Target sequence, a cyclase from Halobacteriales (possibly one domain of the protein): MVTPETMVTIRLETHVDAPTERVFDLARSVDVRRTAAGSGVAPIAGAVAGLSEPGESTVWRVSLLGKRFELTTKVTAYSRPNHFRWTMTDGPMETFVHDHFFGFEDADDPEDGTVLRDVLTFETPLGPVGRVFDRAAEQRFTSILEERNAFVKRVAESDEWTQYVAE

Starting binder, a 79-residue minibinder: GKEFEVDSEEVKALLRQLMKYFPSPRDAFEMMVFILKANGEPPSSIKKLLKDFFEENKEELKDAPDLSFEEIEKFIEEN

Folding the sequences together gives this model.
Amino acid sequence: MVTPETMVTIRLETHVDAPTERVFDLARSVDVRRTAAGSGVAPIAGAVAGLSEPGESTVWRVSLLGKRFELTTKVTAYSRPNHFRWTMTDGPMETFVHDHFFGFEDADDPEDGTVLRDVLTFETPLGPVGRVFDRAAEQRFTSILEERNAFVKRVAESDEWTQYVAE
Amino acid sequence: GKEFEVDSEEVKALLRQLMKYFPSPRDAFEMMVFILKANGEPPSSIKKLLKDFFEENKEELKDAPDLSFEEIEKFIEEN
């Protein structure tokens, strides 16, 4: 039994010198996810552009070790500008849940920065073979999220954000 | 214990799962090769497991454009 180690958990914290509503909307942008990932993640069906809205689904093509698989996510929790969740509804894992939490850098100055926390959990339950797949996927998703978050930080802290978020 | 011993039925089940979500069947087989190598399986064991799967699913796999077991064997040897 490998119960504590069968669930992969990725936790990231990113400090963005930008208003929380801006960071929230950039993080839910399909266009941001596509642009930040280069060739590693692409939306291929469903909601393929714009800001992900509650209940919307996107089919993603994900590159892992030069091989590509498909993963469908749906927005299953949404409380702007503090939290949204993508849950896998179809894909190679048994479970896949990605929470995005947004807090103020300084509670006394809500406009003066954002702390974006990512919590991604997933599991493929087919014994040791599934755990090896999940370890490879963990490295890949960690890299994807780090790249996405670096891109969100750069865009949010510059004038580029207006390309992704309508006034 | 037998941490590195793989269950052949688990391998086949995961390979079927991968094939549902990897549009290229060859990519699914090559991903399984990576998984088995990462788990410490020797090339001869990997070849046997995947050959058994290929033969058991021959009718479903006969029309896959980029999938030949000979090329999978080459991938196992080279990677």

The site on the target combined a hydrophobic stretch from Leu126 to Phe133, partly helical, with a strand region from Leu64 to Glu70 and a patch spanning Asp90, Gly91 and Pro92. The binder approached it with its first two helices and the loop between them. All structures were models, and computation, not measurement, decided whether a change strengthened binding, weakened it or left it alone.

## Trial 1

E10D, Y21W and E30Q together scored far below the starting design, the first incumbent. The variant could not be placed reliably on the target. In the incumbent, the binder's Tyr21 in helix 1 lay against target Asp90, Gly91 and Pro92, hydrogen-bonding to Asp90 and, backbone to backbone, to Glu70. Binder Glu30 in helix 2 formed a salt bridge with target Lys67, while Glu10 only grazed the hydrophobic stretch. Tryptophan is bulkier than tyrosine and glutamine is uncharged, so either interaction may have suffered.

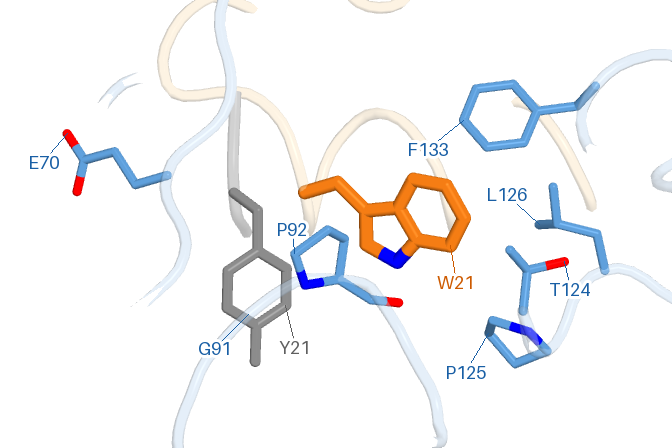
Y21W near target Glu70, Gly91 and Pro92, with the old side chain in gray, the new one in orange and target residues in blue. Dashes in these pictures mark polar contacts in a single prediction; the description keeps to bonds found in a majority of the models.

## Trial 2

With Y21W, E30A and I35L, predicted affinity was much lower, and again no dependable pose emerged. Besides altering Tyr21 and removing the Glu30 charge, this reshaped the binder's Ile35, which rested on target Val129, Val132 and Phe133 from helix 2. The effects could not be separated.

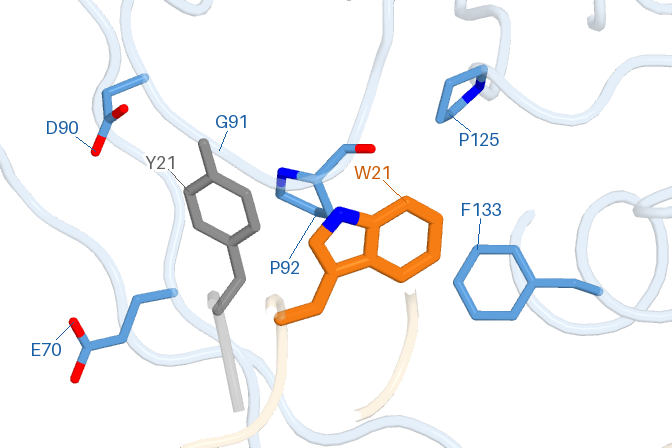
Y21W beside target Glu70, Asp90, Gly91 and Pro92.

## Trial 3

The pair D27A and F34Y was superior by the score and became the incumbent. Both changes lay in helix 2. Binder Asp27 had touched target Lys67, which the smaller Ala27 hardly reached, and Tyr34 kept the contact Phe34 had made with target Leu65.

Elsewhere, binder Glu10 and Val11 gained contact with target Leu126 and Val129 respectively. Binder Gln17 lost its packing with target Pro92, as did Pro23 with Glu70 and Met31 with Phe133. Alanine favors a helix more than aspartate does, which may have helped, but neither change was isolated.

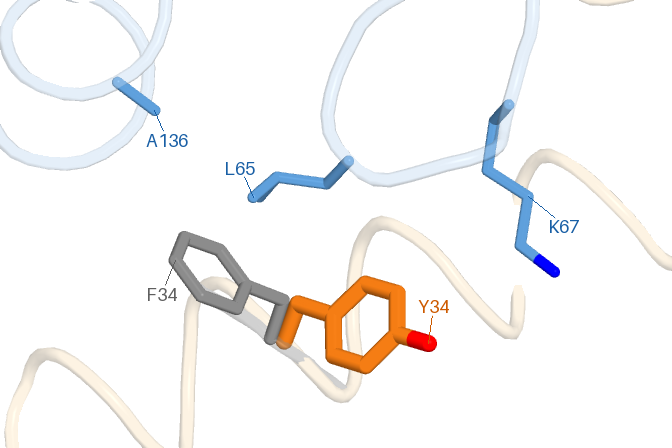
F34Y with target Leu65 and Lys67.

## Trial 4

L18Y, Y21F and N39M gave a far lower predicted affinity, with no trustworthy model of the complex. Binder Leu18 in helix 1 had met target Phe133, and Asn39 in helix 2 had met Val132. A tyrosine at 18 may have crowded Phe133, while phenylalanine at 21 lacked the hydroxyl that probably bonded to target Asp90.

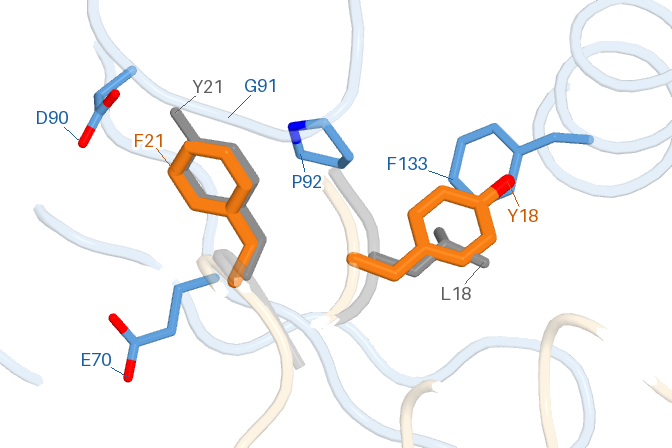
Y21F and L18Y among target Asp90, Pro92 and Phe133.

## Trial 5

F22M alone raised predicted affinity and was carried forward. In the binder's loop, Phe22 had lain along target Lys67, Arg68 and Phe69; Met22 kept Lys67 and Phe69 but gave up Arg68. A flexible, unbranched side chain may have fitted the strand more easily than a rigid ring, although the contacts alone did not account for the gain.

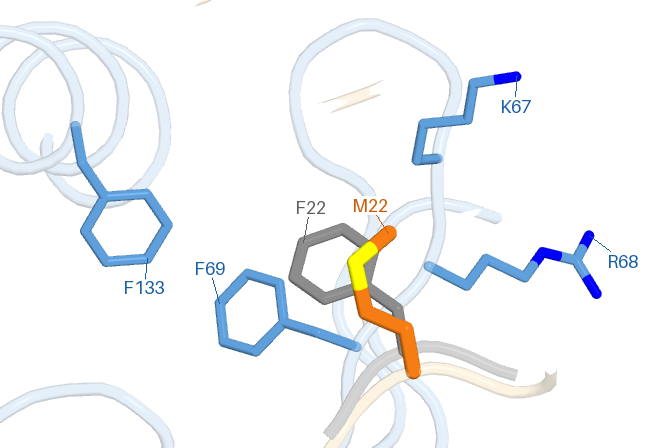
F22M against target Lys67, Arg68 and Phe69.

## Trial 6

P23E, N39L and E71A produced a superior score, and all three passed into the new incumbent. Binder Pro23 in the loop had only brushed target Arg68. Glu23 lay against that residue, formed a salt bridge with it and added a backbone-to-backbone hydrogen bond, plausibly because it had the amide hydrogen that proline lacks.

Binder Leu39 reached target Pro128 and Val129 as well as the Val132 that Asn39 had touched, a natural match of a nonpolar side chain to a nonpolar surface. Position 71, in helix 4, had no lasting target contact before or after. Binder Val11 lost target Val129, and Met22 lost Phe69. The new contacts at 23 and 39 were both plausible sources of the gain.

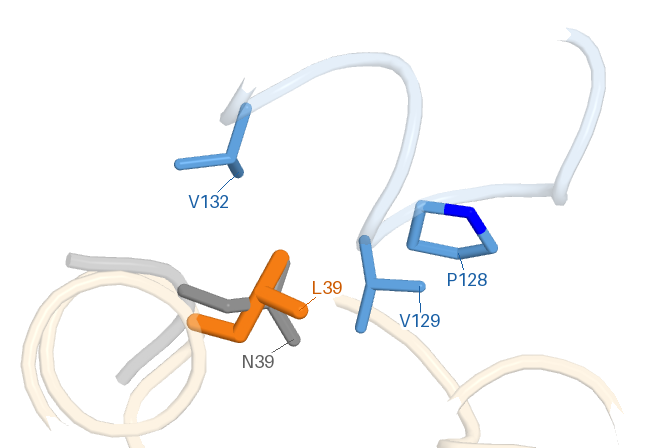
N39L beside target Pro128, Val129 and Val132.

## Trial 7

Predicted affinity fell sharply with A13E, Y21L and E23P, and the binder's placement became uncertain. A13E put a charge where binder Ala13 had touched the hydrophobic target Leu126. Y21L removed the ring and hydroxyl from beside target Asp90, and E23P restored a proline where glutamate had bonded to target Arg68. Any of these could have contributed.

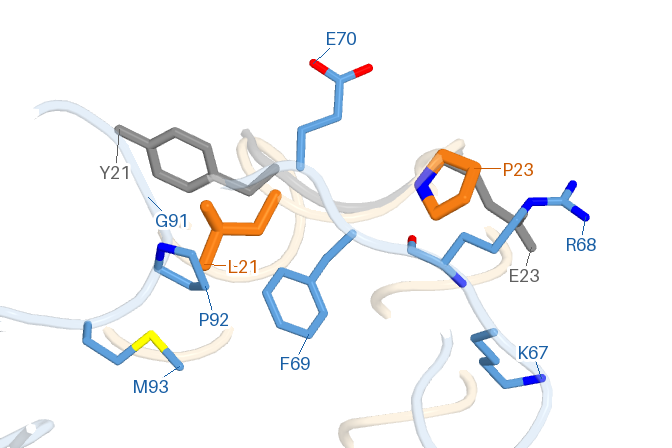
Y21L and E23P, laid onto the earlier design's pose, near target Arg68, Glu70 and Pro92.

## Trial 8

L18E with I35L was far inferior by the score. The binder adopted a different pose, in which Glu18 left target Phe133 for Val132 and a salt bridge with Arg135. Binder Leu35 retained Val132 but lost the Val129 and Phe133 contacts of Ile35. The new ion pair apparently could not make up for the disrupted hydrophobic packing.

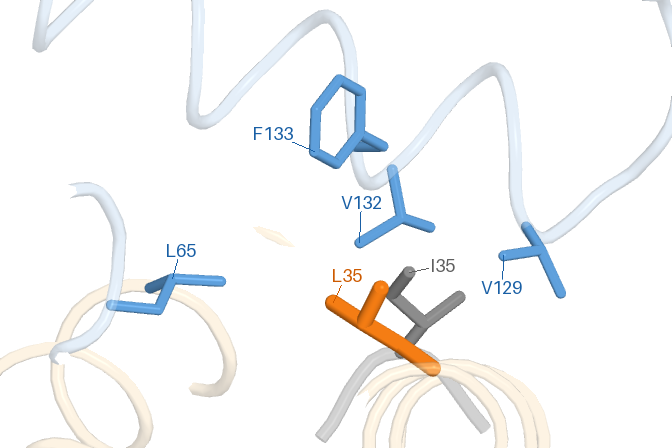
I35L with target Val129, Val132 and Phe133.

## Trial 9

Combining E10M, K20M and E23A left predicted affinity much lower. Binder Met10 touched target Gly127 in addition to Leu126, and Met20 lost the faint contact of Lys20 with target Asp90. Ala23 kept the packing and backbone bond with target Arg68, but not the salt bridge. Binder Gln17 regained packing with target Pro92, and Met22 with Arg68 and Phe69. With contacts gained as well as lost, the size of the drop had no clear explanation.

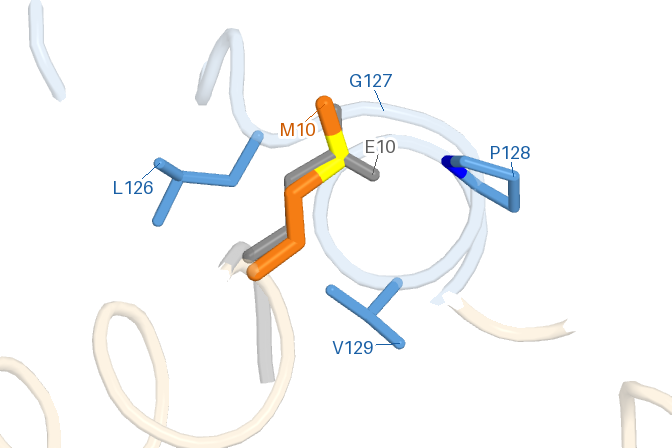
E10M next to target Leu126, Gly127, Pro128 and Val129.

## Trial 10

The reversion Y34F left the score essentially unchanged, and the incumbent stayed. By this stage binder Tyr34 rested on target Lys67, whereas Phe34 only skimmed Leu65 and Lys67. The hydroxyl therefore seemed dispensable, hinting that D27A mattered more in trial 3, though the background had since changed.

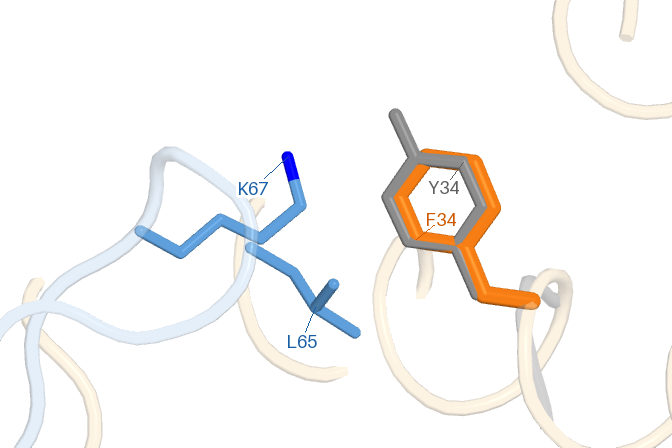
Y34F near target Leu65 and Lys67.

## Trial 11

On its own, L18N lowered predicted affinity greatly. Binder Leu18 had packed against target Phe133, but Asn18 made only glancing contact with that ring and Pro92. Renewed packing between binder Gln17 and target Pro92 did not compensate. A polar amide is a poor partner for a nonpolar ring, and the result suggested a need for an aliphatic side chain here, consistent with the tyrosine and glutamate variants.

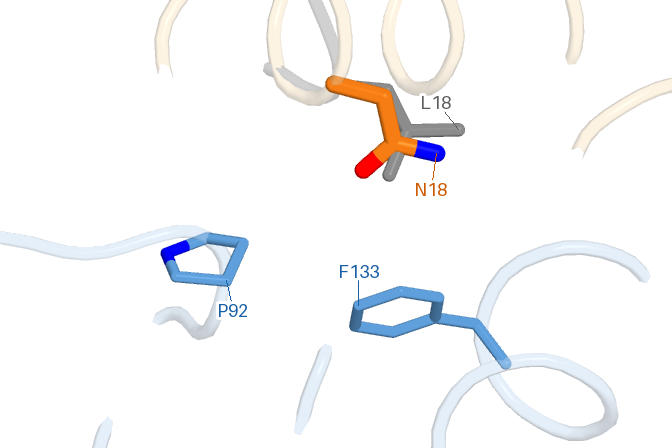
L18N with target Pro92 and Phe133.

## Trial 12

E23Q scored about level with the incumbent and was not adopted. Binder Gln23 lost the salt bridge to target Arg68 but kept the packing and backbone pairing, added a hydrogen bond to the Arg68 backbone and touched Lys67. Charge thus appeared optional when a similar polar side chain stood in, so the lost salt bridge alone was an unlikely explanation for trial 9.

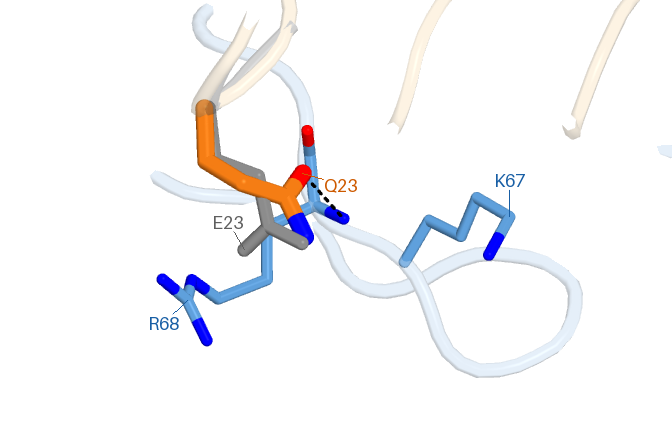
E23Q alongside target Lys67 and Arg68.

## Trial 13

A variant carrying M22L, A27P and E30A was markedly inferior by the score and yielded no credible bound arrangement. All three binder positions had adjoined target Lys67: Met22 leaned on it, Ala27 just reached it and Glu30 paired with its charge. Proline may also have distorted helix 2, but no single cause could be assigned.

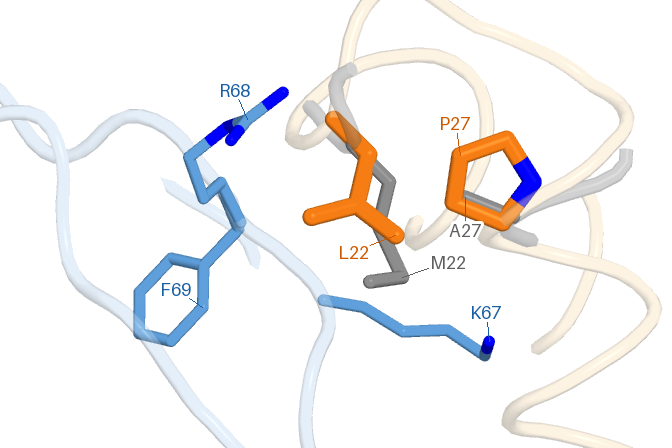
M22L and A27P, laid onto the earlier design's pose, near target Lys67, Arg68 and Phe69.

## Trial 14

For M22I and E30L, predicted affinity was lower. Binder Ile22 kept target Lys67 and added Phe69, while Leu30 still touched Lys67 but could form no salt bridge. Losing that ion pair was a plausible cause, although branching at position 22 might also have carried a cost.

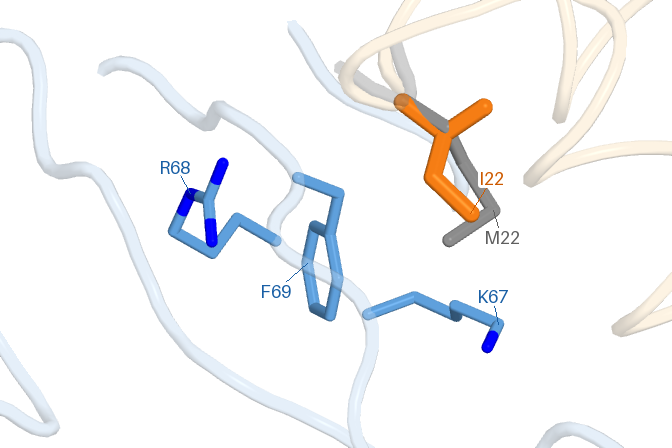
M22I against target Lys67, Arg68 and Phe69.

## Trial 15

Q17F, M31W and L39I scored far beneath the incumbent, and the modelled complex was unreliable. Phenylalanine could not reproduce the side-chain hydrogen bond from binder Gln17 to the backbone of target Pro92. Tryptophan may have been too large where binder Met31 met target Leu64, Leu65 and Lys67, and isoleucine altered the shape that had fitted target Pro128, Val129 and Val132.

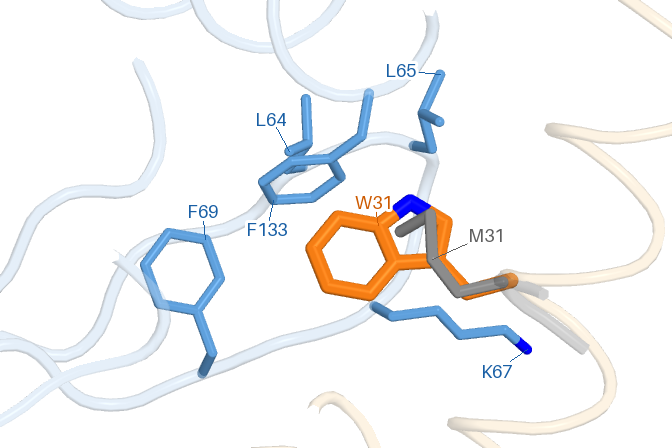
M31W among target Leu64, Leu65, Lys67, Phe69 and Phe133.

## The resulting design

The best design came from trial 6 and carried F22M, P23E, D27A, F34Y, N39L and E71A. Its predicted affinity was far higher than that of the start, and its interface was modelled with confidence.

Final sequence: GKEFEVDSEEVKALLRQLMKYMESPRAAFEMMVYILKALGEPPSSIKKLLKDFFEENKEELKDAPDLSFEAIEKFIEEN

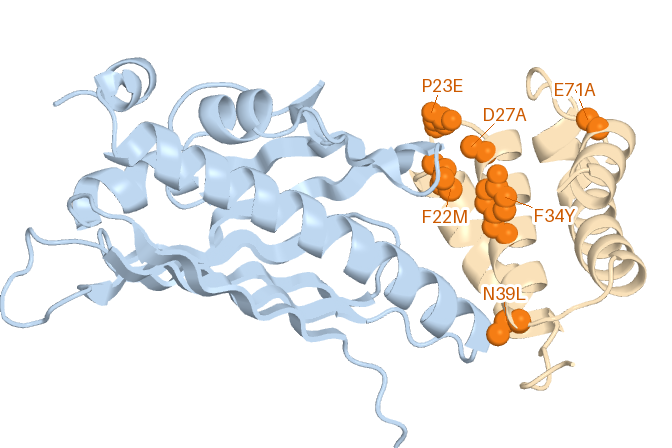
The whole final complex, with the target in pale blue, the binder in pale orange and the side chains that differ from the start as orange spheres.

## What the predictions favored

The predictions favored aliphatic binder side chains over the target's hydrophobic stretch: Leu14 against Leu126 and Val129, Leu18 against Phe133, Ile35 against Val129, Val132 and Phe133, and Leu39 against Pro128, Val129 and Val132. The evidence was clearest for Leu18, where a polar replacement alone was very costly.

Along the target's strand, they favored methionine over phenylalanine at binder position 22, and glutamate or glutamine at 23, with its backbone bonded to target Arg68. Binder Glu30 paired with target Lys67, Met31 covered Leu64 and Leu65, and either aromatic residue tried at 34 served. Binder Tyr21 and Gln17 supplied hydrogen bonds to target Asp90 and Pro92 respectively.

Every variant replacing binder Tyr21 or Glu30 scored worse, although neither was changed alone. The predictions argued for keeping both and for avoiding polar residues at 18. More tentatively, they argued against proline at 23 or 27 and bulky rings at 17, 18 or 31.